# A helical minibinder on the surface of RsbU

## The starting design and its seat

The starting design was a helical minibinder of 93 residues, modelled against the phosphoserine phosphatase RsbU (sigma-B regulation protein) from Cohnella, or possibly one domain of it.

Target sequence: MSAPVTNDGYGGVSTVGRLLLMQDDLIQEADEAFCRLFGFTPHALTGIRFESILTRASQILYQLHFSPSLRLNGKVEEGRFTLKSGRAETVKIVVAAIAIQEGNEACYELLICQDR

Starting binder sequence: MPRSPEEEAIVDLGVKIAFGEDKKEAARELAPYYKELKENPEFKSRVLKAFVEEVAKRMDDEDEKRYLRRLAKQPDGLEVALYWMGSVIEAAQ

Predicted complex (target, then binder):
């Protein structure tokens, strides 16, 4: 059982966003940093597939390599993609992921920042 | 050397699936070849390298094309592509 991660509320601005995905790559949770960094509202992301916010080329790369690597090895230390932001702009991103257990469910935790 | 008609068919089906064209039907047509892909290392290598190259040709981002082409030269990259094919075949059932 993992300990909860809390922000102590000092107003720090994270440069790393966090997503929690179900095993079918549906976004279950997007943290405040991710939404702020990339221009999304949280309810706009819940229940859609993570690949749907990537460019078509990045969707293919995610499905052919990143997602299977994550499923096969339980982690991927680095993947580079192009995100379609909530501001209708493309943004280069770097993604790391691990398989985690949240209660009785296996999920994927993604840490995402802008590339550069 | 030209690929056999069988190898060409597998590559074409893989590309259709990767680009979302008739995914379910293409995955069902791919299924009979999956066992040989798993069990025949030379067949696997020839087909999966060709598949990755055809996908890379259709990508419009040069960094992503280069990354995908680099993965095709690594045994681990081909195993990941094979795992992906298995996953899409299973999902089409």

All the structures and binding outcomes that follow came from computation, and none was measured in an experiment.

The binder lay along a helical stretch of the target. Its Phe19, Phe51 and Val55 covered target Ile60 and Leu64, while its fourth helix ran past target Ala57, Leu61 and His65. Its fifth helix reached target Pro68 and Leu72, and its Asp61 formed a salt bridge with target Lys92.

A script chose the replacements, applying each set to the best design so far, the parent sequence. Residues belong to the binder unless marked as the target's.

## The hydrophobic face and its acidic rim

The first design carried Phe51Tyr/Asp60Tyr. Phe51 had rested on target Leu64, and Asp60 had only grazed target Ala57. The pair was computed to be strongly unfavorable, and the binder could not be placed reliably. A hydroxyl may have been hard to accommodate beside leucine, though the bulky new ring in the loop could also have been responsible.

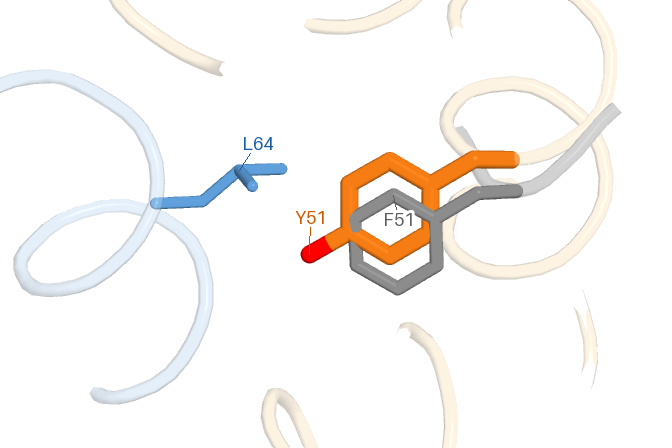
Phe51Tyr is shown near target Leu64, with the old side chain gray, the new one orange and target residues blue, as in the other close-ups. The close-ups each come from a single predicted structure, whose polar contacts are dashed; the description keeps to bonds found in a majority of the models.

Phe19His/Asp60Ala/Glu64Lys/Tyr83Asn ranged more widely. Phe19 had covered target Ile60 and made a backbone hydrogen bond to target Arg56. Glu64 had lain against target Ala57 and Leu61 and hydrogen-bonded to target Ser58, while Tyr83 had met target Pro68, Arg71 and Leu72. This set was computed to be very unfavorable, with no dependable binding geometry. Losing hydrophobic surface and reversing a charge were both plausible causes.

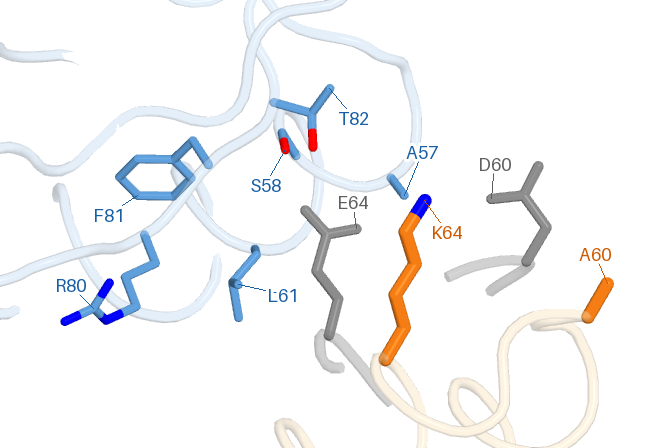
Glu64Lys/Asp60Ala is overlaid on the parent's pose near target Ala57, Ser58 and Leu61.

Phe19Asn/Trp84Met replaced the ring over target Ile60 and the indole against target Leu64 and Pro68. The result was computed to be strongly unfavorable, and the docking became uncertain. A small amide and a flexible methionine probably supplied less nonpolar cover than the rings had.

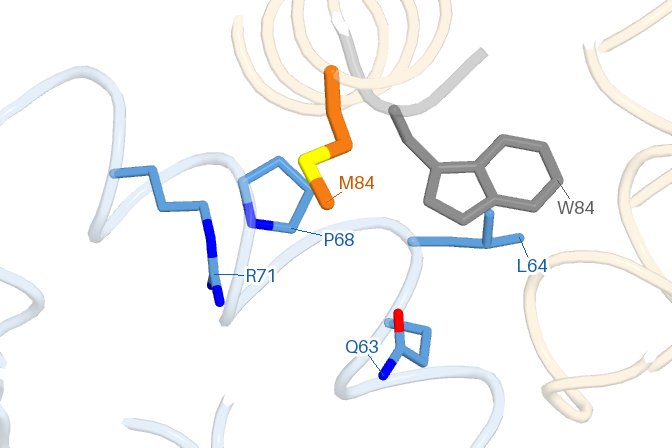
Trp84Met is shown with target Gln63, Leu64, Pro68 and Arg71.

Glu64Lys/Val80Ile altered the glutamate bonded to target Ser58 and the valine touching target His65 and Pro68. It too was computed to be very unfavorable, leaving no trustworthy pose. Isoleucine added only a methylene group, so the charge reversal seemed the likelier cause.

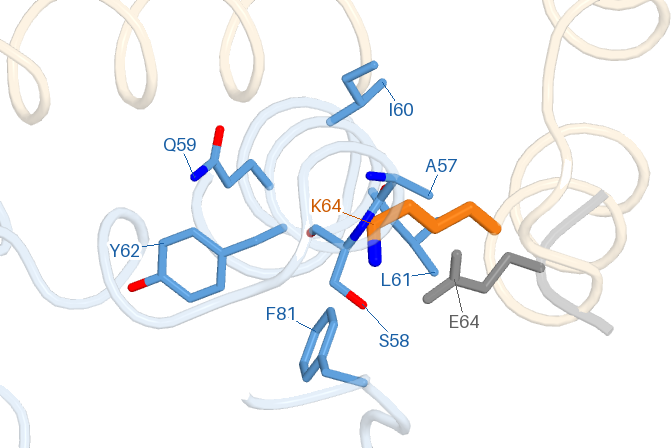
Glu64Lys is overlaid on the parent's pose beside target Ala57, Ser58 and Leu61.

Asp61Leu/Glu64Gln neutralized the partner of target Lys92 and the acid beside target Ser58. The change was computed to be strongly unfavorable, and the binder found no clear seat. Glutamine retains glutamate's length and can still hydrogen-bond, which suggested that negative charge mattered in this region.

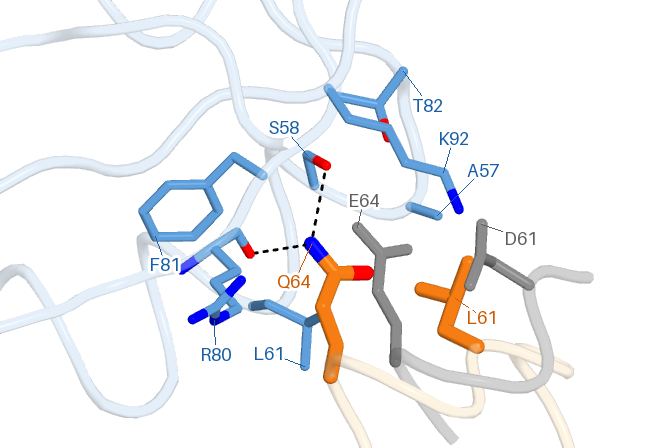
Glu64Gln/Asp61Leu is shown with target Ser58, Thr82 and Lys92.

Next came Phe19Leu/Met59Tyr/Asp63Thr/Tyr67Asn. The old residues had touched target Ile60, Ala57, Lys92 (only faintly) and Leu61, respectively. Together the replacements were computed to be unfavorable, without a reliable complex. Asn67 may have left target Leu61 poorly covered, but its effect could not be separated from the others.

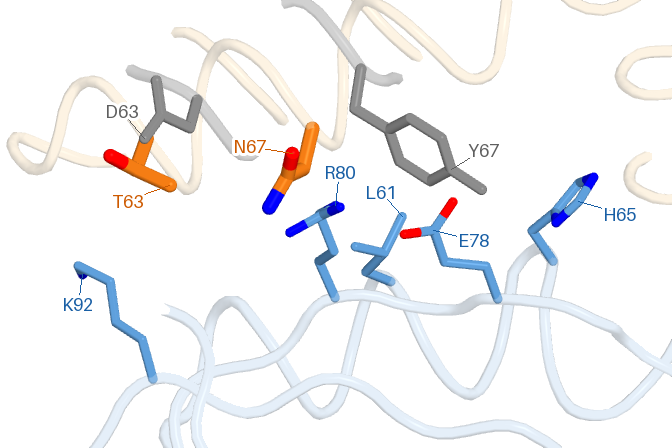
Tyr67Asn/Asp63Thr is shown near target Leu61, Arg80 and Lys92.

Asp60Leu/Asp61Leu changed the loop acids, one brushing target Ala57 and the other paired with target Lys92. This was computed to be unfavorable, and the placement was again uncertain. Leucine cannot form a salt bridge, a likely cost at position 61.

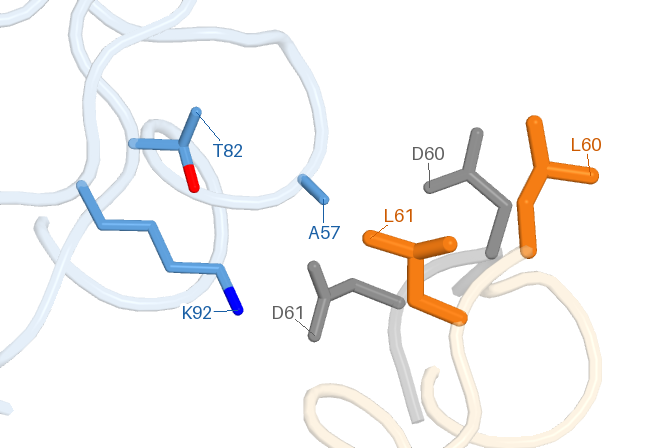
Asp61Leu/Asp60Leu is shown with target Ala57, Thr82 and Lys92.

Pro2Ile/Glu64Lys combined a position that had no lasting target contact with the glutamate at target Ser58. The design was computed to be very unfavorable and yielded no credible pose. With Pro2 outside the interface, suspicion fell on Lys64, which brought a positive charge toward the region of target Lys92.

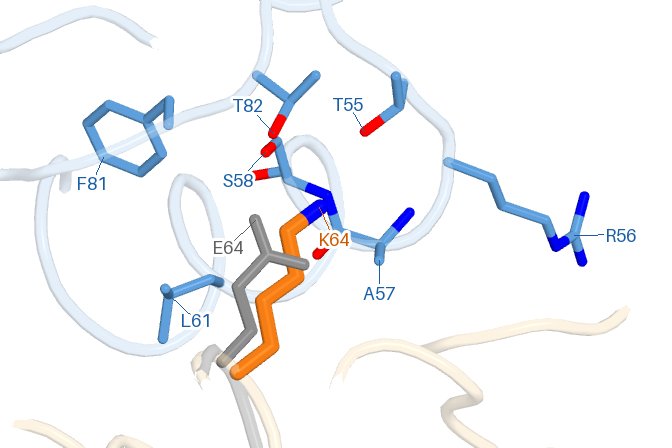
Glu64Lys is overlaid on the parent's pose near target Ala57, Ser58 and Thr82.

## The helices flanking the contact

Phe19Ile/Val80Ile placed isoleucines where phenylalanine had covered target Ile60 and valine had met target His65 and Pro68. The pair was computed to be strongly favorable and became the parent sequence. Ile19 preserved the old contacts, including the backbone bond to target Arg56, while Ile80 extended to target Ser69. Glu64 also gained hydrogen bonds to the side chain and backbone of target Thr82. A fuller fit at position 80 may have helped seat the binder, although neither replacement was tried alone.

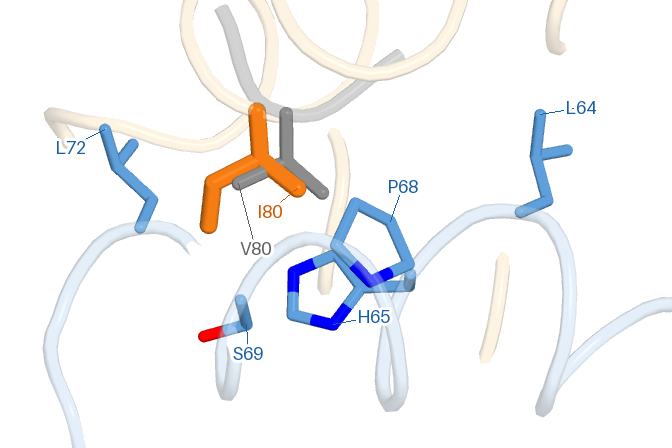
Val80Ile is shown with target His65, Pro68 and Ser69.

Arg66Tyr/Arg70Leu changed two fourth-helix arginines, neither in steady contact with the target. It was computed to be favorable, and both replacements were carried forward. The new side chains made no lasting contact either, but Glu64 gained a salt bridge to target Lys92 while losing its packing against target Ser58. Less positive charge near a basic patch of the target might have helped indirectly.

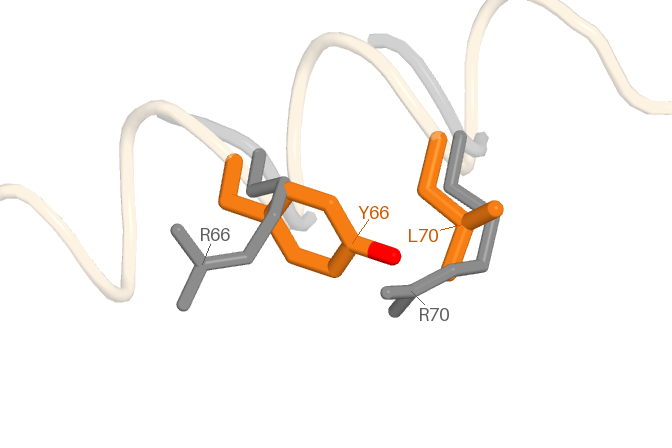
Arg66Tyr/Arg70Leu is shown, with no target residue close enough to draw.

Ile19Phe/Glu64Asn/Leu68Ile/Ile80Leu involved the contact with target Ile60, the glutamate's polar network, the leucine on target Leu61 and Leu64, and the isoleucine beside target Pro68. The combination was computed to be strongly unfavorable. Phe19 and Leu80 kept their predecessors' partners, but Asn64 touched only target Ala57. Ile68 lost target Leu64, Trp84 lost target Pro68, and the Asp61 salt bridge disappeared. A new hydrogen bond from Gln74 to target His65 apparently could not offset these losses.

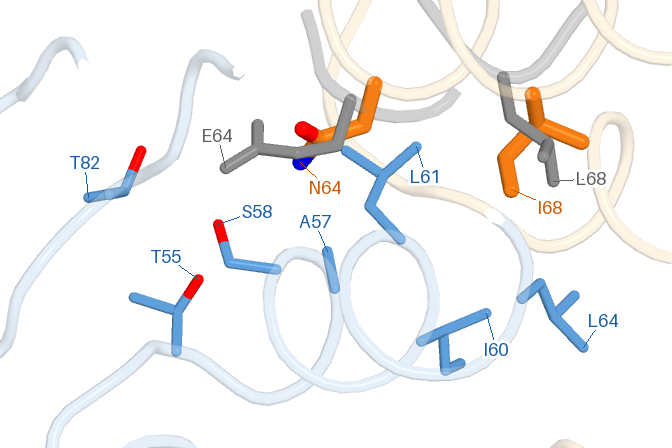
Glu64Asn/Leu68Ile is shown with target Ala57, Leu61, Leu64 and Thr82.

Ile19Phe/Lys23Ala restored the ring over target Ile60 and shortened a lysine that had skimmed target Gln63. This was computed to be very unfavorable. Phe19 made the same contacts as Ile19, Ala23 made none, and Glu64 lost its salt bridge to target Lys92. These modest differences did not explain so large a drop.

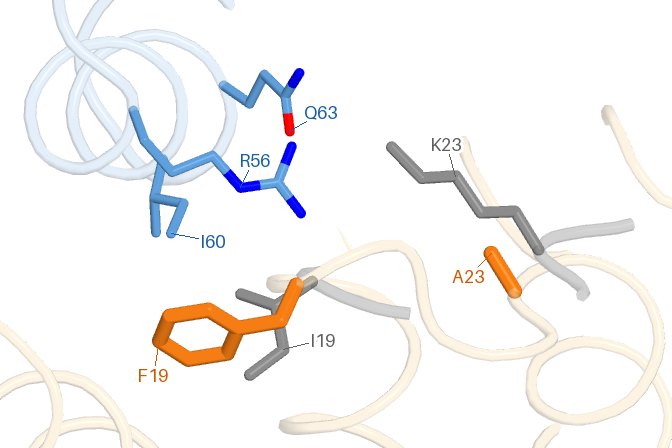
Ile19Phe/Lys23Ala is shown with target Arg56, Ile60 and Gln63.

## The loop and the polar patch

In Phe43Leu/Glu64Arg, the phenylalanine had lain away from the target, whereas the glutamate had bonded to target Ser58, Thr82 and Lys92. The design was computed to be strongly unfavorable. The binder shifted, Arg64 found no steady partner, and both Asp61 and Asp63 lost salt bridges to target Lys92. Tyr66 now reached target Leu61 and the backbone of target Arg80. Most likely the long, positive arginine could not occupy the glutamate's site.

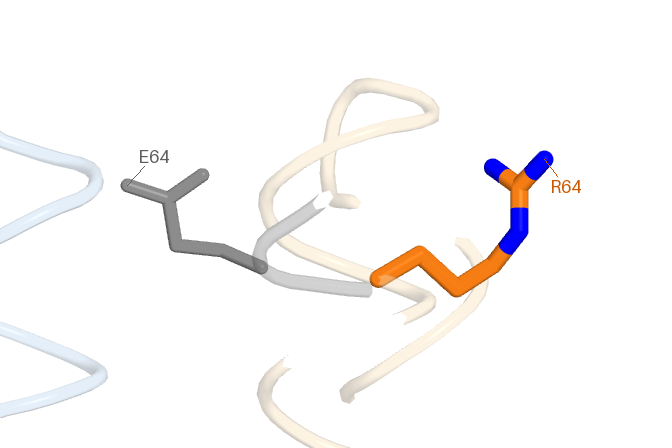
Glu64Arg is shown with the old binder overlaid on the new pose and no target residue close enough to draw.

Val55Leu/Asp61Thr changed a contact with target Leu64 and the loop's salt bridge to target Lys92. Its effect was computed to be very unfavorable. Leu55 leaned on target Ile60 instead, Thr61 made no lasting contact, and Glu64 let go of target Thr82 and Lys92. Either replacement could have disturbed the alignment of that polar patch.

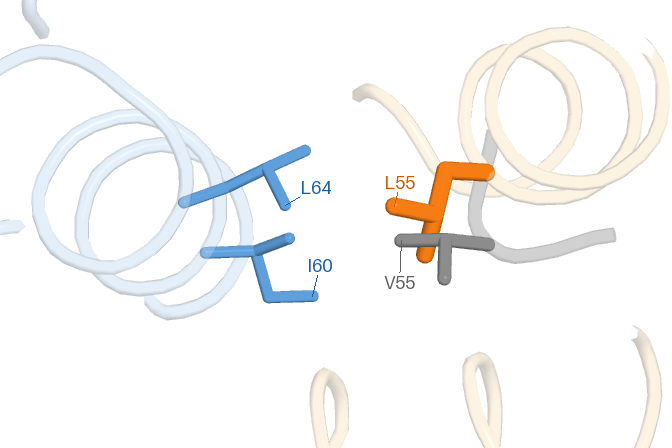
Val55Leu is shown with target Ile60 and Leu64.

## Around target Leu64 and His65

Lys16Arg/Ile19Phe/Lys49Gly/Ala81Phe altered two lysines with no steady target contact, the isoleucine on target Ile60, and an alanine that had just reached target Leu64. The set was computed to be favorable and became the parent sequence. Phe81 lay against target Leu64 and His65, while Arg16 and Gly49 remained out of contact. Phe19 covered target Ile60 without the backbone bond to target Arg56, and Glu64 regained packing against target Ser58 but lost its salt bridge. Filling the space above the former alanine was a plausible source of the gain, though no design isolated it.

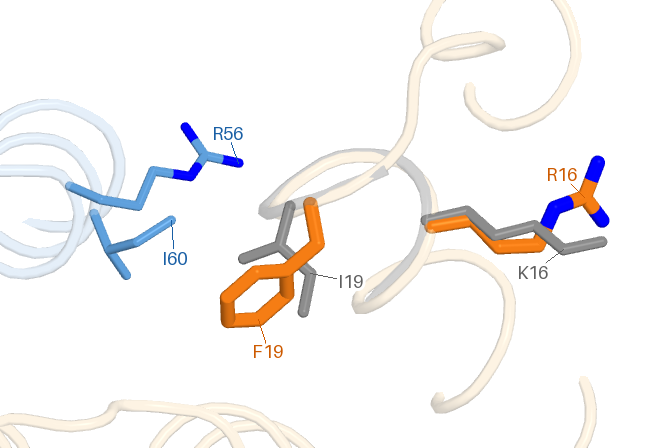
Ile19Phe/Lys16Arg is shown with target Arg56 and Ile60.

Asp63Asn/Asp76Asn turned two acids into amides. Asp63 had lightly touched target Lys92, and Asp76 had had no regular partner. The pair was computed to be strongly unfavorable. Asn63 lost contact, Asn76 brushed target Asn73, and Phe81 came away from target Leu64 and His65, even as Gln74 and the Tyr67 backbone bonded to that histidine. The peripheral charges may have helped orient the binder.

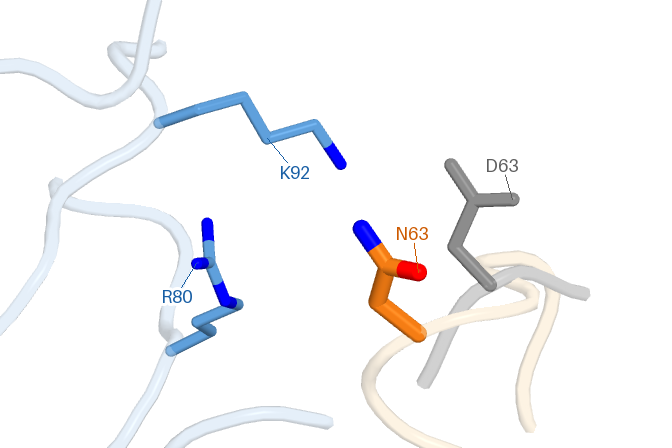
Asp63Asn is shown near target Arg80 and Lys92.

Phe19Arg/Phe51Leu exchanged the rings on target Ile60 and Leu64. This was computed to be very unfavorable, with no well-defined docking. Arginine probably suited the nonpolar site poorly, especially near target Arg56, and Leu51 may have left a gap.

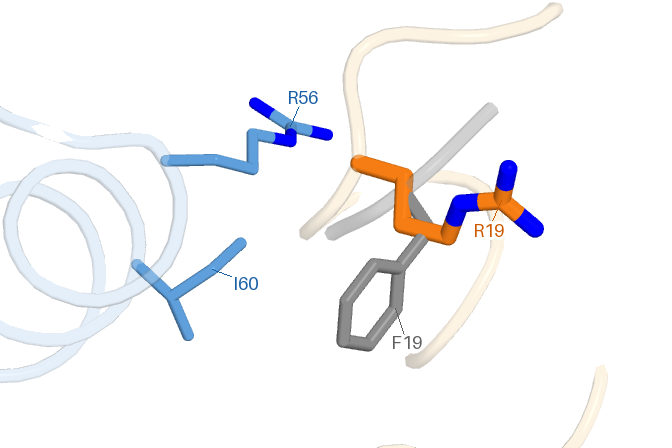
Phe19Arg is overlaid on the parent's pose with target Arg56 and Ile60.

Ala18Gly/Phe19Leu/Glu64Asp/Ile80Val shrank side chains that had met target Leu64, Ile60, the Ser58 and Thr82 patch, and Pro68, respectively. The design was computed to be unfavorable. Leu19 and Val80 kept their partners, but Gly18 hardly reached target Leu64. Asp64 made none of the glutamate's hydrogen bonds, and Asp61 lost its salt bridge. Aspartate preserved the charge but seemed too short for the site.

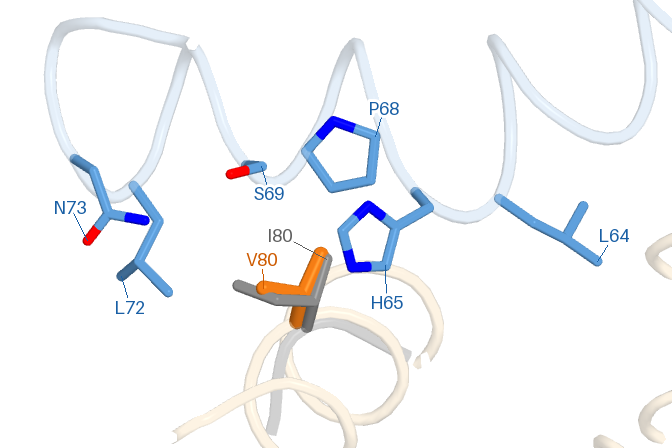
Ile80Val is shown with target His65, Pro68 and Ser69.

Phe43Leu/Gly77Ala changed a residue away from the target and a glycine that had grazed target His65. It was computed to be about neutral, and the parent sequence was retained. Neither new residue made steady contact. Tyr67 gained a hydrogen bond to the backbone of target Arg80 and Glu79 met target Leu72, while Ala18 lost target Leu64 and Glu64 lost its bond to the backbone of target Thr82. This tolerance of Leu43 pointed to Arg64 as the problem in their earlier pairing.

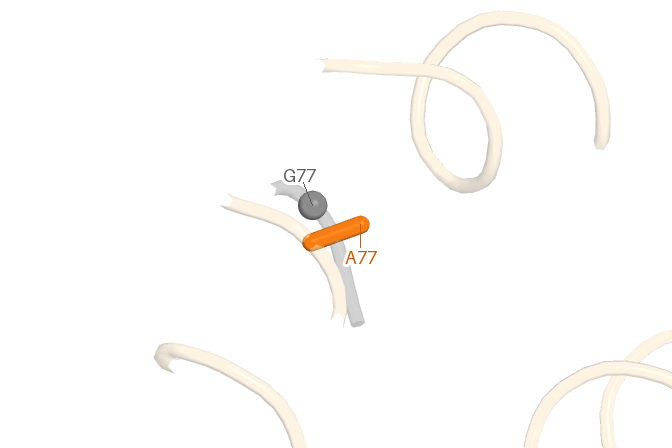
Gly77Ala is shown, with no target residue close enough to draw.

## The resulting interface

The best design overall carried Lys16Arg/Lys49Gly/Arg66Tyr/Arg70Leu/Val80Ile/Ala81Phe, with position 19 back at phenylalanine. It was computed to be far more favorable than the start, and its interface was predicted with confidence.

Final binder sequence: MPRSPEEEAIVDLGVRIAFGEDKKEAARELAPYYKELKENPEFKSRVLGAFVEEVAKRMDDEDEKYYLRLLAKQPDGLEIFLYWMGSVIEAAQ

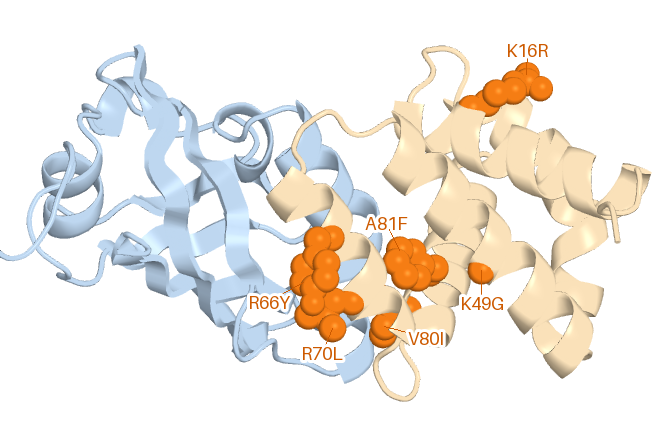
The final complex is shown with the target pale blue, the binder pale orange and side chains differing from the start as orange spheres.

The predictions favored close nonpolar cover of the target's helical face. Ala18, Phe51, Val55, Phe81 and Trp84 surrounded target Leu64, while Met59, Tyr67 and Leu68 covered target Leu61. Leu71, Ile80 and Tyr83 continued that surface across target His65, Pro68 and Leu72. Over target Ile60, position 19 accepted phenylalanine or isoleucine, depending on the rest of the sequence.

Beside this face, the predictions favored acids: Asp61 for target Lys92, and Glu64, with both the charge and the reach to engage target Ser58 and Thr82. Every design that replaced either was computed to be unfavorable, although always alongside other changes. The modelled results argued against a basic, neutral or shorter residue at position 64, against stripping acids from the rim, and against polar replacements in the hydrophobic contact.